How does an antibody grip a helical surface that mixes acid with grease? The site on this target, a DUF2533 family protein from Paenibacillus, places glutamates and polar amides right beside methionine, leucine and alanine. A binder has to cover the nonpolar parts without leaving the polar ones short of partners.

The target sequence is: MNVHEAITKHTQKQHAHLERFMELENERELAIEQAVALCAAGLPFNVEPINAATARINSHAQKGISPTRVFVTEEMLREFAKSKR

The starting antibody Fv is: VH: DVQLQESGPSLVKPSQTLSLTCSVTGDSDSNDKLSWIRKFPGNRLEYMGYVSYFEYSRYNPSLKSRISITRDTSKNQYYLDLNSVTTEDTATYYCANKRLRYWGQGTLVTVSA VL: DIVLTQSPATLSVTPGNSVSLSCRASQSVNNFLHWYQQKSHESPRLLIKFALVLESGIPSRFSGSGSGTDFTLSINSVETEDFGMYFCQQQKSSNYTFGGGTKLEIK

In silico complex, binder last:
Amino acid sequence: MNVHEAITKHTQKQHAHLERFMELENERELAIEQAVALCAAGLPFNVEPINAATARINSHAQKGISPTRVFVTEEMLREFAKSKR
Amino acid sequence: DVQLQESGPSLVKPSQTLSLTCSVTGDSDSNDKLSWIRKFPGNRLEYMGYVSYFEYSRYNPSLKSRISITRDTSKNQYYLDLNSVTTEDTATYYCANKRLRYWGQGTLVTVSA
Amino acid sequence: DIVLTQSPATLSVTPGNSVSLSCRASQSVNNFLHWYQQKSHESPRLLIKFALVLESGIPSRFSGSGSGTDFTLSINSVETEDFGMYFCQQQKSSNYTFGGGTKLEIK
Repeated sequence: MNVHEAITKHTQKQHAHLERFMELENERELAIEQAVALCAAGLPFNVEPINAATARINSHAQKGISPTRVFVTEEMLREFAKSKR
Repeated sequence: DVQLQESGPSLVKPSQTLSLTCSVTGDSDSNDKLSWIRKFPGNRLEYMGYVSYFEYSRYNPSLKSRISITRDTSKNQYYLDLNSVTTEDTATYYCANKRLRYWGQGTLVTVSA
Repeated sequence: DIVLTQSPATLSVTPGNSVSLSCRASQSVNNFLHWYQQKSHESPRLLIKFALVLESGIPSRFSGSGSGTDFTLSINSVETEDFGMYFCQQQKSSNYTFGGGTKLEIK
């Protein structure tokens, strides 16, 4: 494998890694938005889907260069929902 | 409030590239994604894709070889490019953010010889 | 792709009566199902988010129910301003899809 081929393969691998991160990030963001909407409406909400996605994001970050995310408690979600109204 | 407005040509010839701009004003979250959606004659809506705040794009697989969604890194402008258009691409084009909570007014693009 | 099938295609109603619109998904979308209204020459307007939650500013005569694959939008005591197109939309997949729509028209 020549240097040009090695660089191209490395770039393709990093691109695929970030695409997977975006899939996981979208799952986490959607779970947050659902929990915030339910919380703001005074309905039961669950942070578990947020934290399942967070765990997958953080596990993925051990395999390449991508962001990590913070786990969320119910109290954090309630405070965030108040600031968003 | 967030406001979005699409701009660009209303008429494009077949085989050309359709290019649109979305301008966003108001309270916009830095982590927000900007999406493009189109509505065909006959009221069918199609999600086209998005560009993220760190400039990663994801596209509807049916458009993947022809579409580019980008943003101006200096601010609140977003671009749609659709290559090699045909009359089947005639539609009203919308930009939307906040996971399709806020929509622009839409712009009709007709693809005609 | 997740296919959303809306029924009926057209629903004729006398103002003051109540209606229900159906959206069925080809696979589970959990509660990541949203409802939009679109009147002639307007942009889509979000009505219900996450199957159940009424969007701010939307009249309380609108409500949503369902989860998984079967969803319903209900309008109690339809008003003349409610006539137009209604679309369901899923966000379970990042490749969002829309239903084919239900046209609500005056009987």

H: and L: mark the antibody's heavy and light chains, each numbered sequentially, and residues without a prefix belong to the target. All structures and binding outcomes here are computed, not measured.

## Design 1: H:R58N + L:Q91Y

Once H:R58N + L:Q91Y is introduced, the antibody is predicted to bind more weakly than the starting design. Originally, H:Arg58 in CDR-H2 forms a salt bridge with target Glu23, while L:Gln91 in CDR-L3 only grazes Leu30. The mutations remove a positive charge and add a bulky ring, but the new complex is too uncertain to read contacts from, and neither can be singled out. The starting design stays.

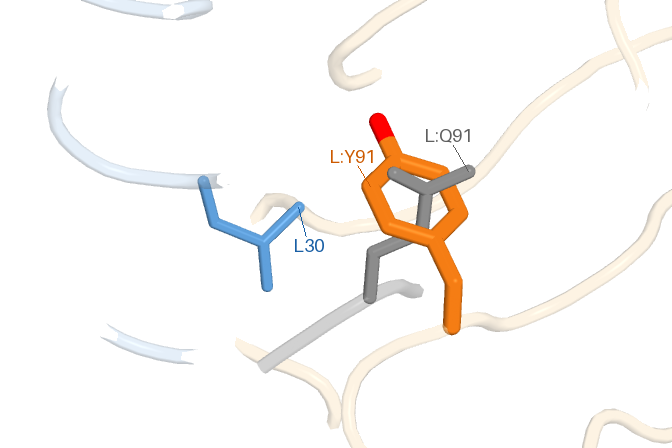
L:Q91Y beside target Leu30, with the old side chain in gray, the new one in orange and the target in blue. Only one of the repeated predictions is pictured each time, with dashes for its possible hydrogen bonds; the text follows the consensus of the predictions, so the two can differ.

## Design 2: H:E55G + H:R58L

The prediction places H:E55G + H:R58L about level with the starting design. Position H:55 in CDR-H2 has no stable hold on the target as either residue. H:Leu58 gives up the salt bridge to Glu23 and rests against Met22 instead, a natural partner for leucine. Elsewhere, H:Lys33 loses its hydrogen bond to Asn26, and L:Lys49 leaves Ala37. The new nonpolar contact may offset these losses, but the pair is not kept.

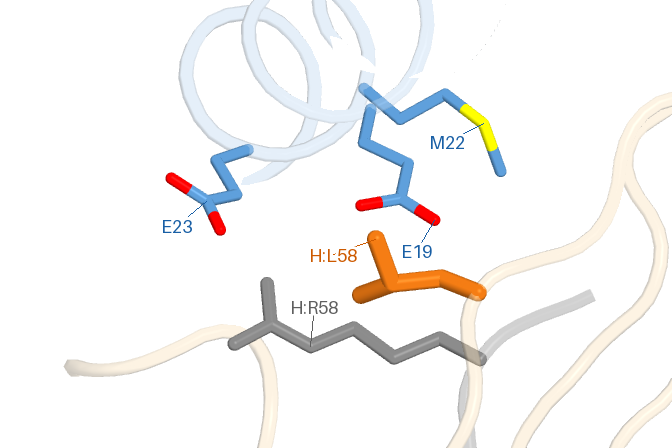
H:R58L with target Glu19, Met22 and Glu23.

## Design 3: H:Y50N

Under H:Y50N, predicted binding is essentially preserved. The ring of H:Tyr50 in CDR-H2 lies against Met22, and the shorter asparagine makes no lasting contact. That ring contact apparently contributes little, perhaps because other CDR-H2 residues also cover the methionine. With nothing gained, tyrosine stays.

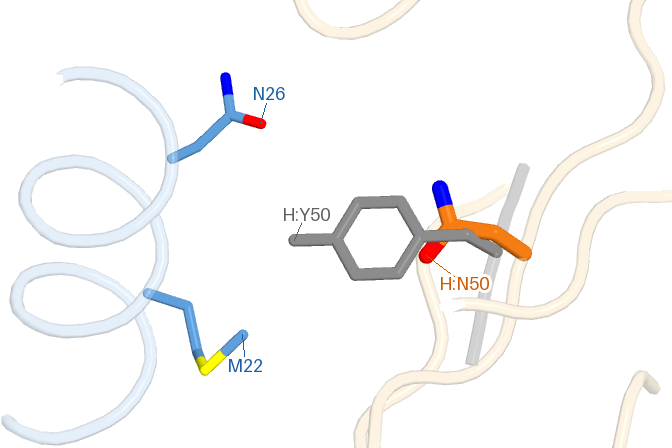
H:Y50N with target Met22 and Asn26.

## Design 4: H:S52T + L:S94K

For H:S52T + L:S94K, the computed consequence is a loss of binding. H:Thr52 in CDR-H2 touches Met22 just as serine does. In CDR-L3, L:Ser94 only brushes Asn26, whereas lysine reaches Glu23 and forms a salt bridge. These contacts look favorable and do not explain the decline. Both mutations are dropped.

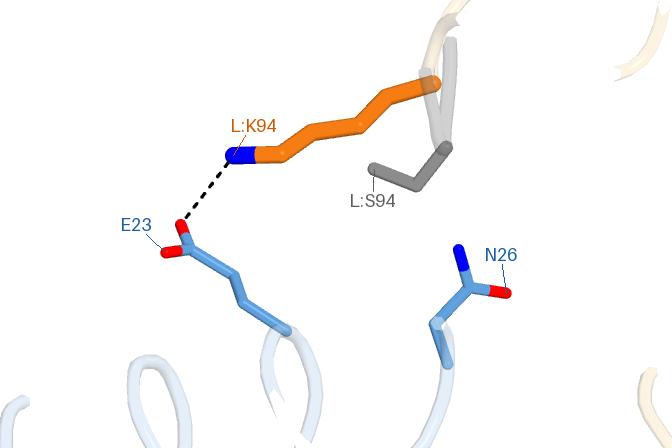
L:S94K with target Glu23 and Asn26.

## Design 5: L:N31Q

For the L:N31Q variant, the modelled interface binds better than the starting one. L:Asn31 in CDR-L1 makes only glancing contact with Gln34. Glutamine carries the same amide one carbon farther out and forms a hydrogen bond with it, so the gain probably comes from reach. This becomes the best design so far, and L:Gln31 is carried forward.

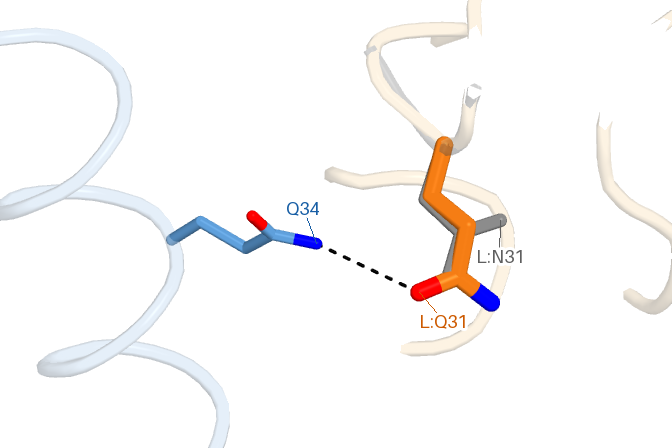
L:N31Q beside target Gln34.

## Design 6: H:S52N

The antibody with H:S52N is expected to bind about as tightly as the best design so far. In this background, H:Ser52 only skims Met22, and asparagine does the same. An amide has little to offer a nonpolar methionine, which may be why nothing changes. Serine is retained.

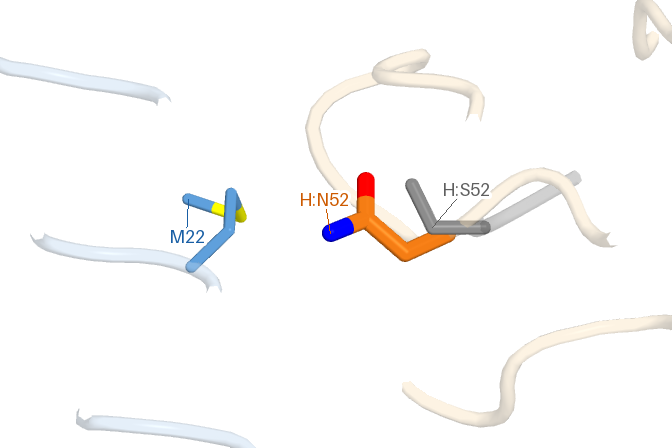
H:S52N beside target Met22.

## Design 7: H:S57A

With H:S57A in place, predicted binding is neither tighter nor weaker. This CDR-H2 position does not engage the target with or without its hydroxyl. Neighboring H:Arg58 settles against Glu23 and L:Lys49 slips off Ala37, with no apparent net effect. The mutation is left behind.

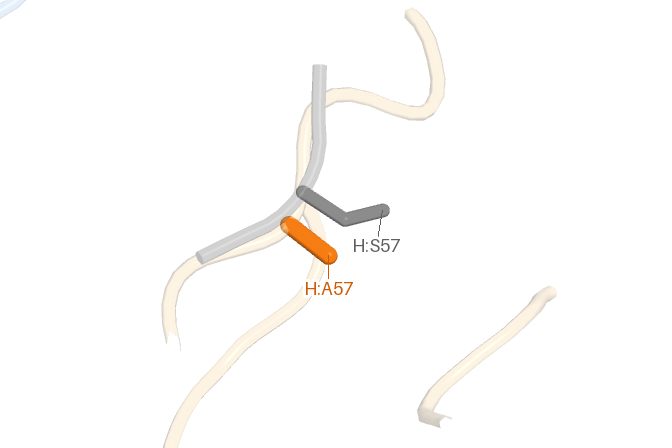
H:S57A, with no target residue near enough to be drawn.

## Design 8: L:F32W

The prediction puts L:F32W below the best design so far. L:Phe32 in CDR-L1 lies across Leu30 and Gln34. Tryptophan keeps those contacts and adds a hydrogen bond to Gln34, so the contacts alone do not account for the result. One possibility is that the larger double ring fits this spot less comfortably. Phenylalanine stays.

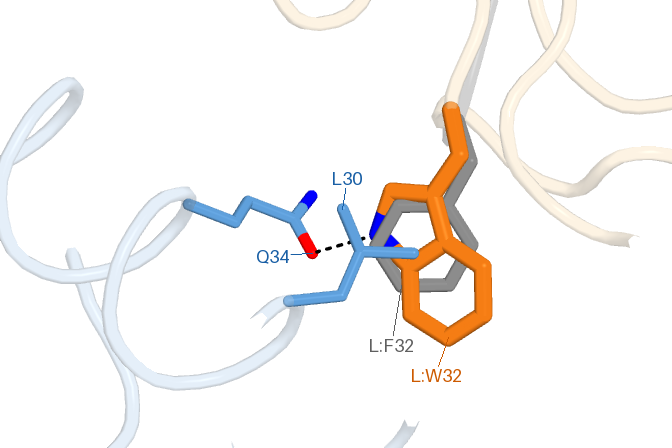
L:F32W with target Leu30 and Gln34.

## Design 9: L:V53T

Under L:V53T, predicted binding is severely impaired. L:Val53 in CDR-L2 sits against Ala37 and Leu38. Threonine has nearly the same shape, with a hydroxyl replacing one methyl, and it keeps only Ala37.

The effects spread: H:Arg99 loses its contact and salt bridge with Glu33, and L:Phe32 loses Gln34. Gains by H:Tyr50 at Met22, H:Tyr53 at Arg69 and L:Gln91 at Leu30 do not make up for it. A polar group on this greasy patch seems to unsettle the wider interface, and valine is kept.

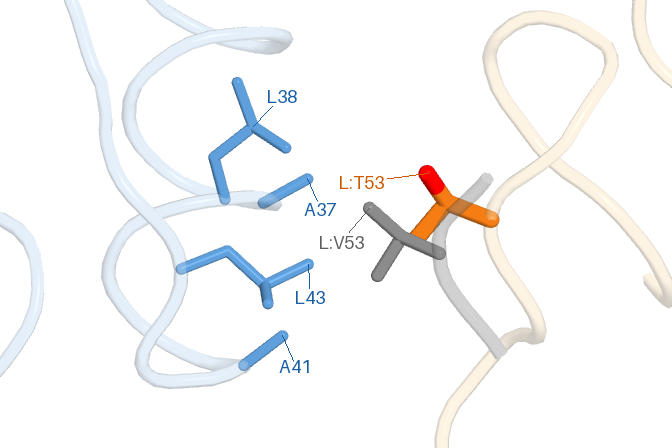
L:V53T with target Ala37, Leu38, Ala41 and Leu43.

## Design 10: L:Q31R

For L:Q31R, the computed result is a loss relative to the best design so far. The hydrogen bond from L:Gln31 to Gln34 disappears, and arginine only brushes that residue. Asparagine also misses this bond, which suggests the position needs an amide at the right distance and that length alone is not enough. Glutamine remains.

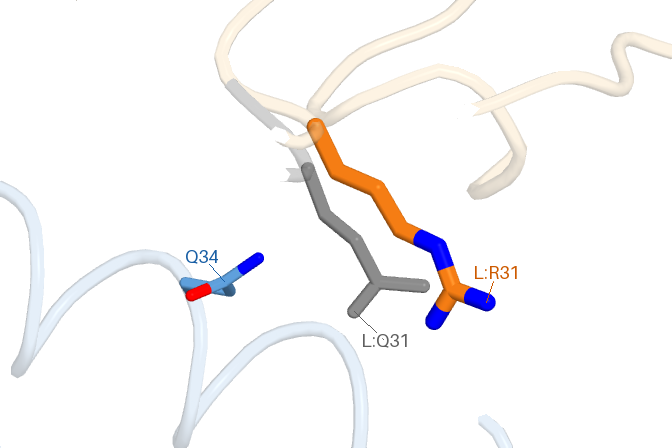
L:Q31R beside target Gln34.

## Design 11: L:E55L + L:K92S

The L:E55L + L:K92S variant is modelled as binding worse than the best design so far. Neither L:55 in CDR-L2 nor L:92 in CDR-L3 makes a persistent contact with the target, before or after. Both mutations remove a charge and could act indirectly on loop shape, but the contacts offer no explanation. The pair is discarded.

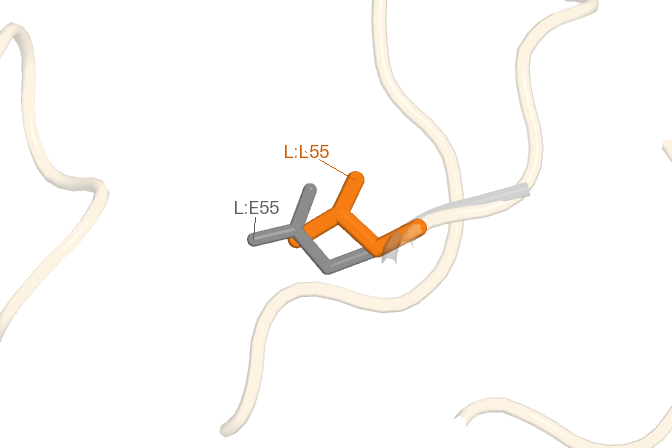
L:E55L, with no target residue within drawing range.

## Design 12: H:Y56K + H:R99K

The antibody with H:Y56K + H:R99K is expected to bind far less tightly than the best design so far. H:Tyr56 in CDR-H2 covers Glu19 and Met22, while lysine keeps only Glu19. H:Arg99 in CDR-H3 hydrogen-bonds to Asn26, forms salt bridges with Glu29 and Glu33, and lies along Leu30 and Glu33. Lysine there holds only Glu33, salt bridge included. Elsewhere, L:Gln91 gains Leu30 and L:Lys49 loses Ala37.

Lysine matches arginine's charge but lacks the broad guanidinium group that can serve several partners. That may matter, though the lost tyrosine ring could too. Neither mutation is kept.

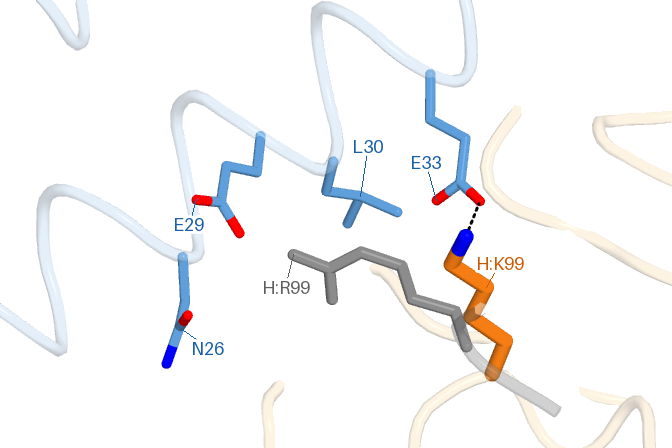
H:R99K with target Asn26, Glu29, Leu30 and Glu33.

## Design 13: H:R58K + H:K98F

Once H:R58K + H:K98F is introduced, the antibody becomes a tighter binder in the prediction. H:Lys58 preserves the salt bridge to Glu23. In CDR-H3, H:Lys98 has no settled contact, whereas phenylalanine rests against Asn26. Meanwhile, H:Arg99 loses its earlier hydrogen bond to Asn26 and its salt bridge to Glu29, and L:Lys49 leaves Ala37.

A flat ring against an amide is a plausible source of the gain, but the two mutations are not tested separately. Both join L:Gln31 in the best design so far.

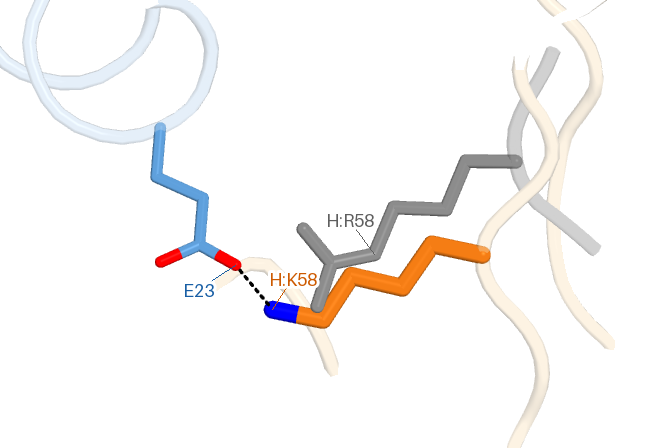
H:R58K beside target Glu23.

## Design 14: H:K58N + L:F32V

The prediction ranks H:K58N + L:F32V roughly level with the best design so far. H:Asn58 loses the Glu23 salt bridge and finds no replacement. L:Phe32 here touches Leu30, Ala31 and Gln34, while the smaller valine reaches only Leu30. New nonpolar contacts, H:Phe54 with Met22 and L:Val53 with Ala41, may compensate. The Glu23 salt bridge again looks dispensable, but the pair is not adopted.

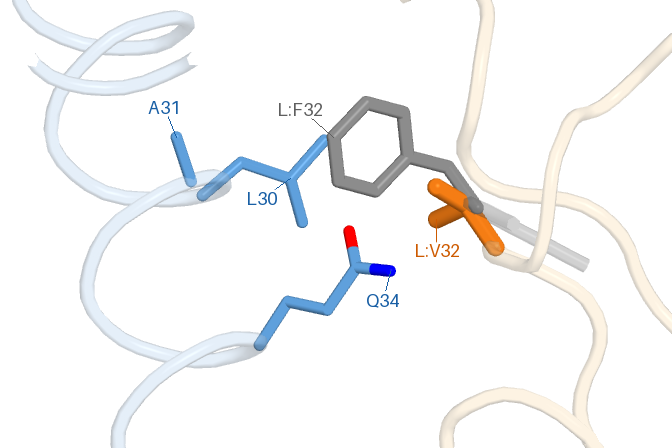
L:F32V with target Leu30, Ala31 and Gln34.

## Design 15: H:R99L

Under H:R99L, predicted binding is impaired. In this background, H:Arg99 hydrogen-bonds to the backbone of Asn26, forms a salt bridge with Glu33 and lies against Leu30 and Glu33. Leucine keeps the close fit but can make neither polar interaction. Elsewhere, L:Val53 loses Leu38, while H:Ser52 gains Met22, H:Phe54 gains Phe21 and L:Lys49 regains Ala37. This single mutation suggests that arginine's polar head matters beyond filling space, and arginine stays.

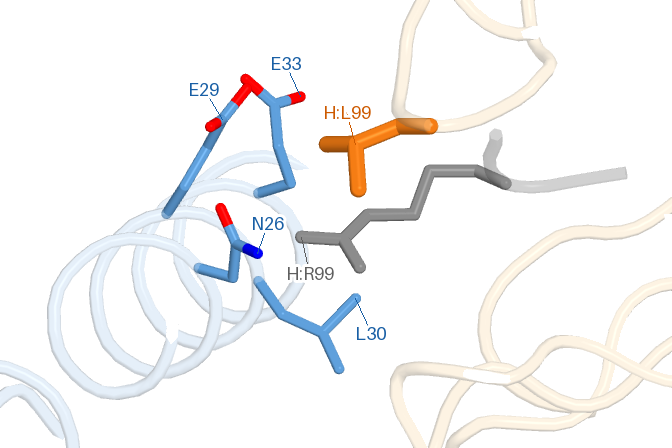
H:R99L with target Asn26, Glu29, Leu30 and Glu33.

## Design 16: L:F32Y

For L:F32Y, the computed consequence is a gain over the best design so far. Tyrosine keeps the ring against Leu30 and Gln34, gives up Ala31, and adds a hydrogen bond to Gln34. Tryptophan also makes such a bond yet fares worse in an earlier background, so the advantage may lie in adding the bond without much extra bulk. The mutation is kept.

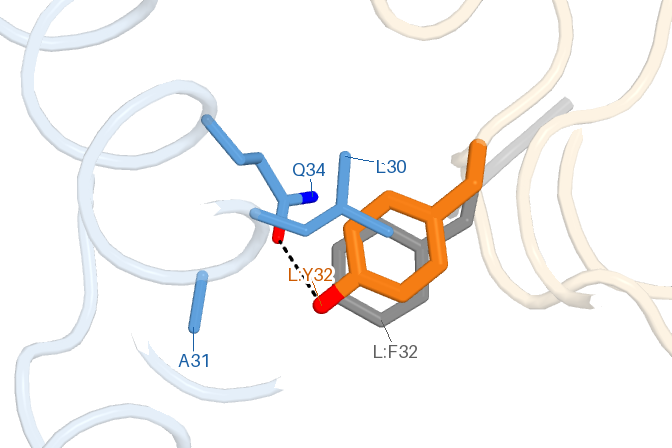
L:F32Y with target Leu30, Ala31 and Gln34.

## What this target wants

The best design overall is design 16, which carries H:R58K + H:K98F + L:N31Q + L:F32Y. It has a confidently modelled interface and is predicted to bind far better than the start.

Its sequence is: VH: DVQLQESGPSLVKPSQTLSLTCSVTGDSDSNDKLSWIRKFPGNRLEYMGYVSYFEYSKYNPSLKSRISITRDTSKNQYYLDLNSVTTEDTATYYCANFRLRYWGQGTLVTVSA VL: DIVLTQSPATLSVTPGNSVSLSCRASQSVNQYLHWYQQKSHESPRLLIKFALVLESGIPSRFSGSGSGTDFTLSINSVETEDFGMYFCQQQKSSNYTFGGGTKLEIK

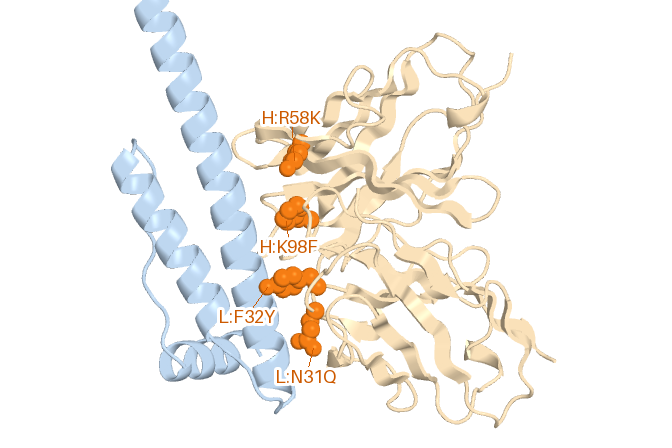
The whole final complex, with the target in pale blue, the antibody in pale orange and the side chains that differ from the start as orange spheres.

On the light chain, the predictions favor neutral hydrogen-bonding partners for target Gln34: glutamine at L:31 and tyrosine at L:32, whose ring also covers Leu30. L:Phe50, never varied, spans Leu30, Glu33, Gln34 and Ala37. Next to it, the Ala37 and Leu38 patch calls for a nonpolar side chain, valine at L:53.

On the heavy chain, they favor arginine at H:99, which lies over Leu30 while bonding to Glu33 and the Asn26 backbone. Aromatic rings at H:98 against Asn26 and at H:56 over Glu19 and Met22 also look useful, though both are judged only in paired mutations. The final model adds hydrogen bonds from H:Lys33 and H:Tyr50 to Asn26, and salt bridges from H:Lys33 to Glu29 and H:Asp29 to Lys84. Position H:58 appears more tolerant, and its Glu23 salt bridge is not among the final contacts.

The predictions argue against a hydroxyl at L:53, arginine at L:31, tryptophan at L:32 and leucine at H:99, as well as lysines at H:56 and H:99 together. They also caution against trusting a new salt bridge or hydrogen bond on sight, since the side chain that makes it still has to suit its surroundings.